The target is an AraC family transcriptional regulator from Achromobacter. Its binding site lay near the N-terminus, where the opening residues and a short helix sit beside several beta strands and their loops. The effects on binding described here, like the structures behind them, were inferred by computation and not observed in an experiment.

Target sequence: MLDADFLARFLPGQRHRLVRLQVADGIELCHWQSAFEHPITVHTRDDGGRVLLSYQLRGSTDCWLEGGIAGRGEAVRETSGCVYYTPDRRGRFVQQGVCESLTVALRPDVLRSWIEDTDAPLRRSLDSGSCFRTGYRCEKLHQAALAISRELKHLRTPVCDTPGARLIREAQAMMLTGLFLETGHADIRRANAATPERQRLMAARDYLLADLAHPPTLAQMAAETGLSAMRIKRGFRELFGHSVYALFQQTRMREGRRLLRAGKVTVMEVAFDLGYSNPSHFAAAFRKEFGVGPGEYKRGTQLSRSNHRDV

Starting binder, a 65-residue miniprotein: MKRYRKRDRFRDAAGNIYPATLTAYEDDDGDIELELEIQLSPGVSIILFNFVSRDFVEELDMEEV

Structure prediction before any mutation:
Amino acid sequence: MLDADFLARFLPGQRHRLVRLQVADGIELCHWQSAFEHPITVHTRDDGGRVLLSYQLRGSTDCWLEGGIAGRGEAVRETSGCVYYTPDRRGRFVQQGVCESLTVALRPDVLRSWIEDTDAPLRRSLDSGSCFRTGYRCEKLHQAALAISRELKHLRTPVCDTPGARLIREAQAMMLTGLFLETGHADIRRANAATPERQRLMAARDYLLADLAHPPTLAQMAAETGLSAMRIKRGFRELFGHSVYALFQQTRMREGRRLLRAGKVTVMEVAFDLGYSNPSHFAAAFRKEFGVGPGEYKRGTQLSRSNHRDV
Amino acid sequence: MKRYRKRDRFRDAAGNIYPATLTAYEDDDGDIELELEIQLSPGVSIILFNFVSRDFVEELDMEEV
């Protein structure tokens, strides 16, 4: 059994508290509190494709989506909310200091039943298959989130689960959703401003990926950027969601797939273009990444049916 | 690279219990990255990570995979 004592050893100087309540089928309320002495990356995966309506009561969080443009993050600022729906994608959240958030997590069919027959922009974003919008600021939304958060903040398990309590919790989830819809506007952009260290990490990534056939060593990356090797390793996990070599290998395999899809070169030519002296090593890496060999991928559209949304 | 895994459970401060998975990766430099995945629900997981000592990983009695 892992607990707070394990986390204190695993992540020194880090504290967090999560309260998660299943309110009804396909409806959850989540309250998150954290206190991080140093910047920490929390990675999330949402395999179920839930819609997250999240309000940041305290602190700010930088968020990135897997499969998006690397290095383009969004800030969820204090006293604002976001809507997040990215099925089968990982998220990265960087937090420092005191953070507190309240989230409504909805199965998409539940949300659709609540806003049925409306031409809401959120409905259209769900139908397009993904959504990430920030800048939801409204005093009514803030006060509602604050009031619900105060109730969840002090909950102890087991929670009394009477029919009345379930009804109240469902009404709270519906009210928060309605307030998000009424707030409606992703305000004023914006990409998060890059710190000097973040700029150096982005430069390290660009240096790593500049020549997929002849990648630099970690030592060369350290010399080029002025970062220590350990800072690069940790920073790549924190900022890009991958180890140095995993990011490189993933990028190299995706380039190989793109070249094979274009159909103008042989598997052997692609392997050599990507810096493999042995095409069988390329084939093994490609199979590990995509579940199918590169020759099979080049020939067969049959295996690509379940993967037509990947690009 | 060597990989180790252990299935466990995580208890939060409110007393809720979640399925959890520890995965350790040893790179060519001998650095060990430990990931903790906490499954909040079938569609939602939190993944935490840190670099840890070999002694820390050995205390966990993990299986090579």

The binder began with four strands and a helix. Its first strand formed backbone hydrogen bonds with target M1 and L2, and its fourth did the same with target H43 and R45. Binder L22, L34, L36, F56 and L60 gathered around the target's helical F6 and F10. Each mutant was made from the working design, the best one so far, and compared with it.

R11->M+F49->Q left the binder about as likely to bind, by the model. In the first strand, methionine did what arginine had done, resting against target M1 and keeping a backbone hydrogen bond with target L2. In the fourth strand, F49 had lain against target H43, whereas glutamine only grazed target F10 and L11. Neither original side chain seemed essential, although opposing effects could have cancelled. Neither edit was kept.

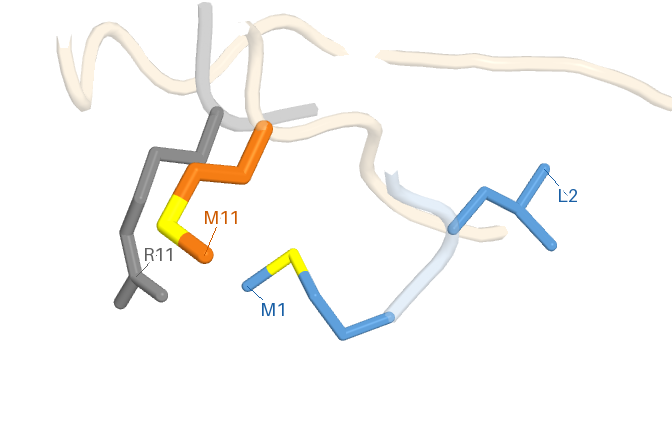
R11->M beside target M1 and L2, with the old side chain in gray, the new one in orange and target residues in blue. The close-ups each come from a single predicted structure, whose polar contacts are dashed; only those that persist from model to model count as bonds in the text.

L40->Y+S45->V made binding more likely, by the model, and became the working design. Binder L40, in the third strand, had touched target L18 and hydrogen-bonded to R20 through its backbone. Tyrosine stayed against L18 and also reached target H16, adding both surface contact and a hydrogen bond, as an aromatic ring tipped with a hydroxyl can. In the fourth strand, valine lost the serine's backbone bond to target R45 and just brushed H43 and T44. Binder A13 also left target R17. The tyrosine looked the likelier source of the gain, but this pair could not establish that.

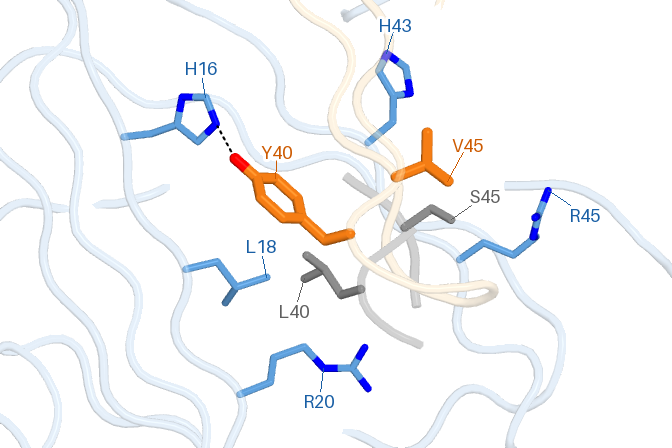
L40->Y+S45->V with target H16, L18, R20, H43 and R45.

With F51->T, the predicted likelihood of binding was essentially unchanged. This fourth-strand phenylalanine had no consistent contact with the target, and threonine made only a glancing one with target R237. The position apparently contributed little to the interface, and F51 stayed.

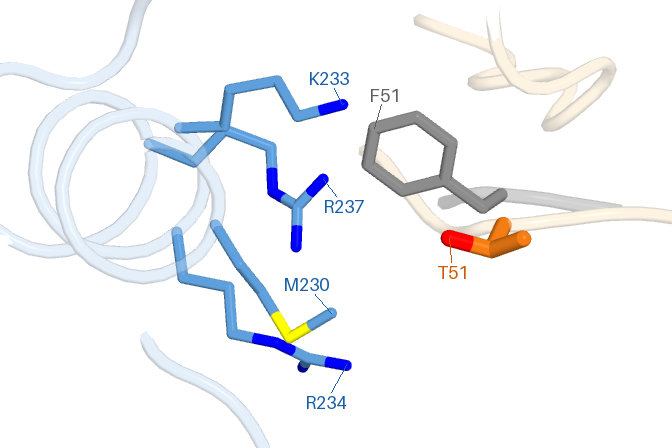
F51->T with target M230, K233, R234 and R237.

The model judged V44->F more likely to bind. Valine, at the start of the fourth strand, had hardly reached target R45, while the larger phenylalanine settled against target L18. Binder G43 lost a backbone bond to R45, but binder V45 and I47 regained theirs with target R45 and H43. The ring probably helped by covering a hydrophobic side chain and letting the strand sit better against its partner. F44 joined the working design.

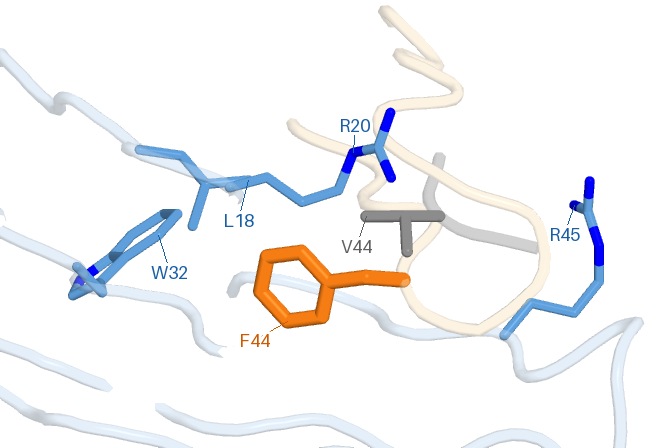
V44->F with target L18, R20, W32 and R45.

R11->W was less likely to bind, by the model, and was dropped. Tryptophan preserved the contact with target M1 and the backbone bond to L2, but its neighbors suffered: binder D8 lost its hydrogen bond to the M1 backbone, and binder I17 no longer touched M1. Since flexible methionine had been tolerated here in a double mutant, the trouble was plausibly the rigid bulk of tryptophan more than the missing charge.

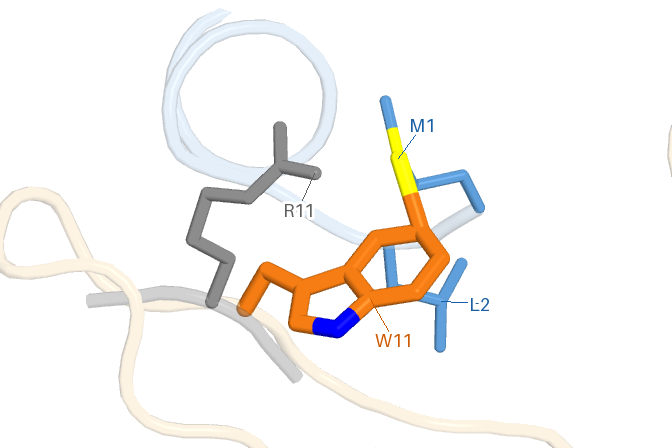
R11->W with target M1 and L2.

P42->S also lowered the modelled chance of binding. The proline sat in the loop between the third and fourth strands, with backbone hydrogen bonds to target D47 and G48. Serine only skimmed that stretch of the target, and the binder shifted. Target R45 lost its salt bridge with binder E37 and its contacts with binder V45. Proline restricts the backbone, so it may have held the turn in a shape that positioned both strands. It was retained.

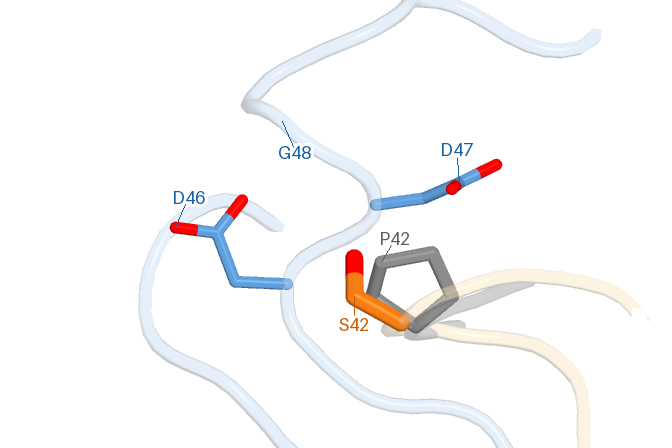
P42->S with target D46, D47 and G48.

Shortening a third-strand side chain with L36->V gave a binder that the model found less likely to bind. Leucine had rested on target F10, and valine touched both F10 and F6, so the contacts alone did not explain the decline. A shorter, beta-branched side chain may have filled the space beside these rings less snugly. L36 remained.

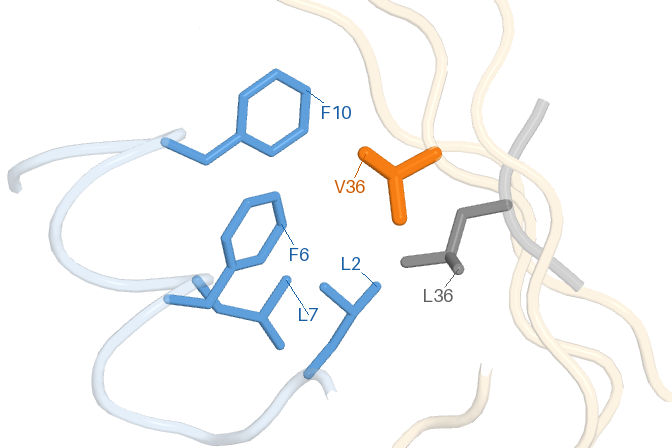
L36->V with target L2, F6, L7 and F10.

For S41->A, binding was predicted to be less likely. The serine, at the end of the third strand, had been in light contact with target R20 and E28. Alanine was similarly loose against target R20 and R50, and binder N16 gained a contact with target T157. No clear lost interaction accounted for the result, though a hydroxyl plausibly suited these charged surroundings better than a methyl group. The edit was discarded.

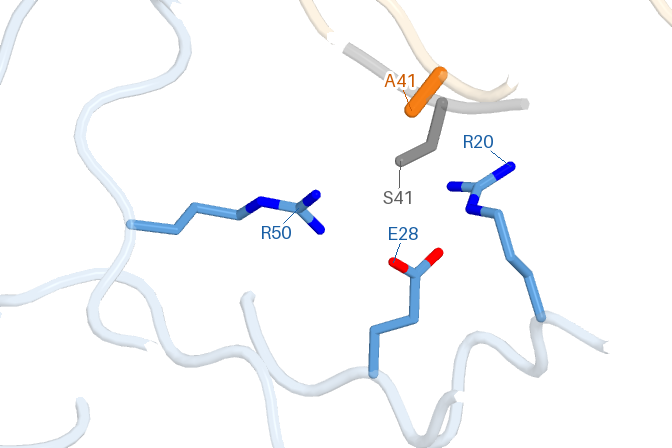
S41->A with target R20, E28 and R50.

E35->Q reduced the likelihood of binding, by the model, and was not kept. This third-strand glutamate had formed a salt bridge with target R237, far along the sequence from the main site. Glutamine is nearly the same shape but neutral, and it found no lasting partner. That pointed to the negative charge as the useful feature.

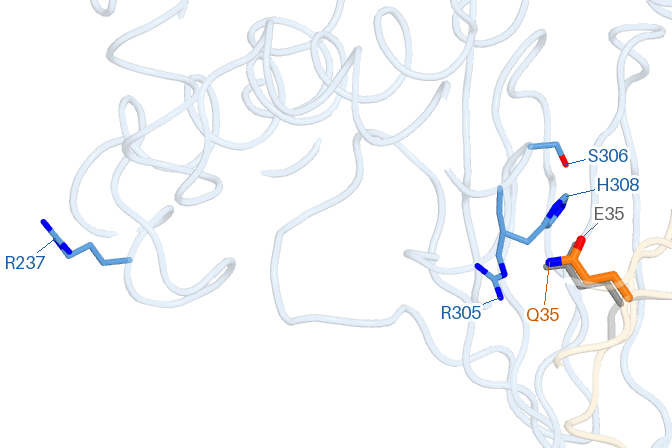
E35->Q with target R237, R305, S306 and H308.

The pair S41->D+E59->D came out less likely to bind in the model. Aspartate at binder position 41 replaced the serine's faint contacts with salt bridges to target R20 and R50. In the binder's helix, however, shortening E59 by one carbon broke its salt bridge with target R9. That loss may have outweighed the new bridges, or aspartate may itself have been a poor fit at 41. The two effects could not be separated, and both edits were set aside.

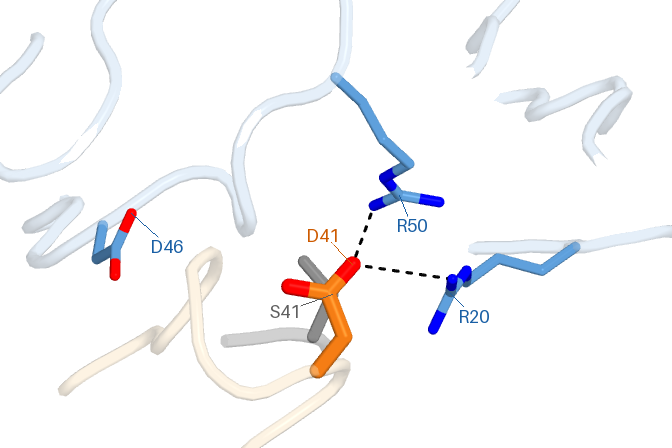
S41->D with target R20, D46 and R50.

V52->Y made the binder far less likely to bind, by the model. Valine, in the loop after the fourth strand, had leaned on target F10. Tyrosine kept that contact and added a hydrogen bond to the F10 backbone, but binder N50 lost its close fit against target F10 and L11, and binder V45 lost its own against R45. The big ring probably crowded the fourth strand, at a cost the new bond could not repay. V52 stayed.

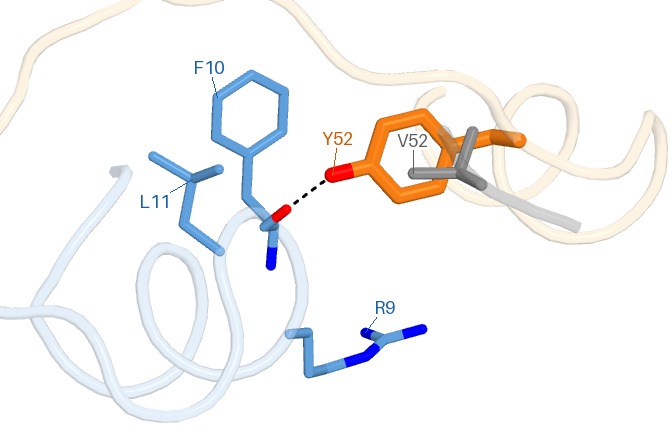
V52->Y with target R9, F10 and L11.

V45->F+L48->E, both in the fourth strand, made no real difference to the predicted chance of binding, although the binder moved on the target. Position 45 switched its backbone bond and side-chain contact from target R45 to R20. Leucine 48 had touched target L11 and V42, whereas glutamate lay against L7 and L11. Binder E33 replaced E37 as the salt-bridge partner of target R45, and binder M1 met target H43. Meanwhile, binder L36 left target F10, Y40 lost its bond to target H16, and binder R3 came near the like-charged target R90. Gains and losses seemed to balance in this different arrangement, and the working design stood.

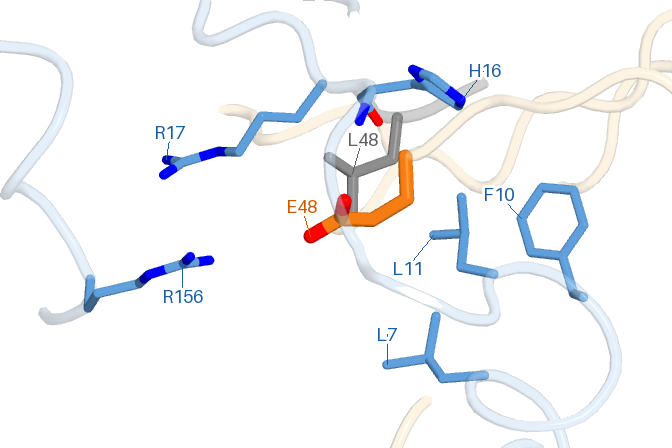
L48->E with target L7, F10, L11, H16, R17 and R156.

By the model, I46->K was less likely to bind. The fourth-strand isoleucine had nestled against target W32 and V42, a hydrophobic surface ill suited to a charged group. Lysine gave up those contacts and made a backbone bond with target H43 as the binder shifted. New contacts formed with target L11, L18 and R20, but binder L22 came away from target F6, and L34 and L36 from F10. Isoleucine, which appeared to anchor the strand, was kept.

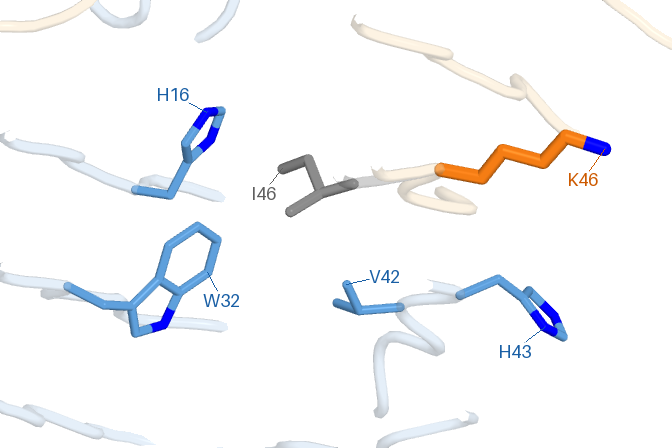
I46->K with target H16, W32, V42 and H43.

V45->S, a return to the starting residue, raised the modelled likelihood of binding and became the working design. Serine kept the backbone bond with target R45 while giving up valine's side-chain contact. Elsewhere, binder S41 gained a hydrogen bond to target R20, and binder N16 met target T157 and bonded to its backbone. Binder F44 left target L18, and V52 left F10. The small polar residue may have let the binder settle differently. The result also suggested that Y40 had driven the earlier gain from L40->Y+S45->V, although F44 had since changed the setting.

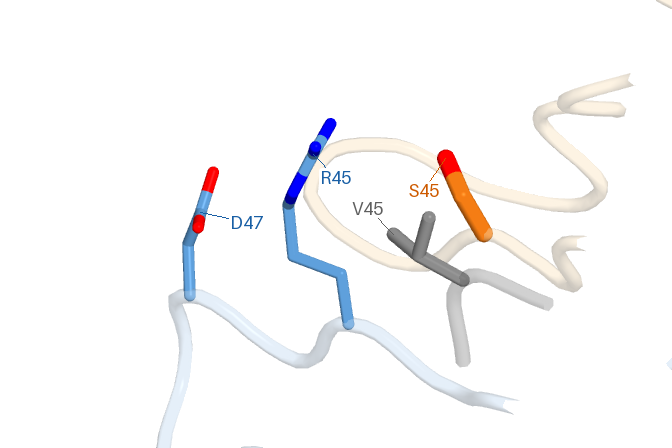
V45->S with target R45 and D47.

With F10->R+L22->Y, the model rated binding much less likely. Binder F10, in the first strand, had sat against target L2 and L7. Arginine kept L2 but traded L7 for a contact and hydrogen bond with target H16. In the second strand, tyrosine touched target L2 and F6 as leucine had. Binder D8, A20 and L36 gained contacts with the target's N-terminus, but R11 lost its backbone bond with target L2, and N16 its hydrogen bonds to T157. Putting a charge into a hydrophobic cluster was a plausible cause, though the bulkier tyrosine could have contributed. Neither edit was adopted.

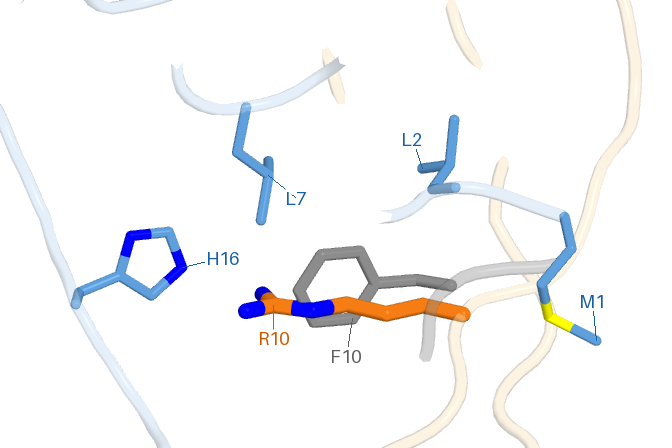
F10->R with target M1, L2, L7 and H16.

The best design overall was the one produced by V45->S: MKRYRKRDRFRDAAGNIYPATLTAYEDDDGDIELELEIQYSPGFSIILFNFVSRDFVEELDMEEV

It differed from the start only by L40->Y+V44->F, yet was far more likely to bind, by the model, and its interface was predicted with confidence. In that complex, Y40 lay against target L18 and R20, and F44 against target R20, T44 and D46.

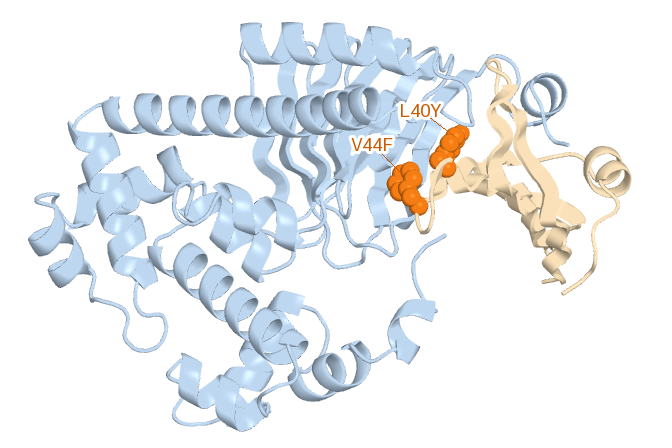
The whole final complex, with the target in pale blue, the binder in pale orange and the side chains that differ from the start as orange spheres.

For this target, the predictions favor a binder that pairs backbones in two places: its first strand with target M1 and L2, and its fourth with target H43 and R45. Between them, they favor hydrophobic side chains at binder positions 10, 22, 34, 36, 56 and 60 around target L2, F6, L7 and F10, with leucine preferred to valine at 36 and isoleucine at 46 facing target V42. Near target L18 and R20, they favor aromatic rings at binder positions 40 and 44, supported by proline at 42 and serines at 41 and 45. At the edges, the preferred designs kept glutamates at 35, 37 and 59, which at various stages paired with target R237, R45 and R9. The predictions disfavor large rings at 11 and 52, lysine at 46 and, less certainly, arginine at 10. Above all, they argue against gaining a new hydrogen bond at the expense of the surrounding fit.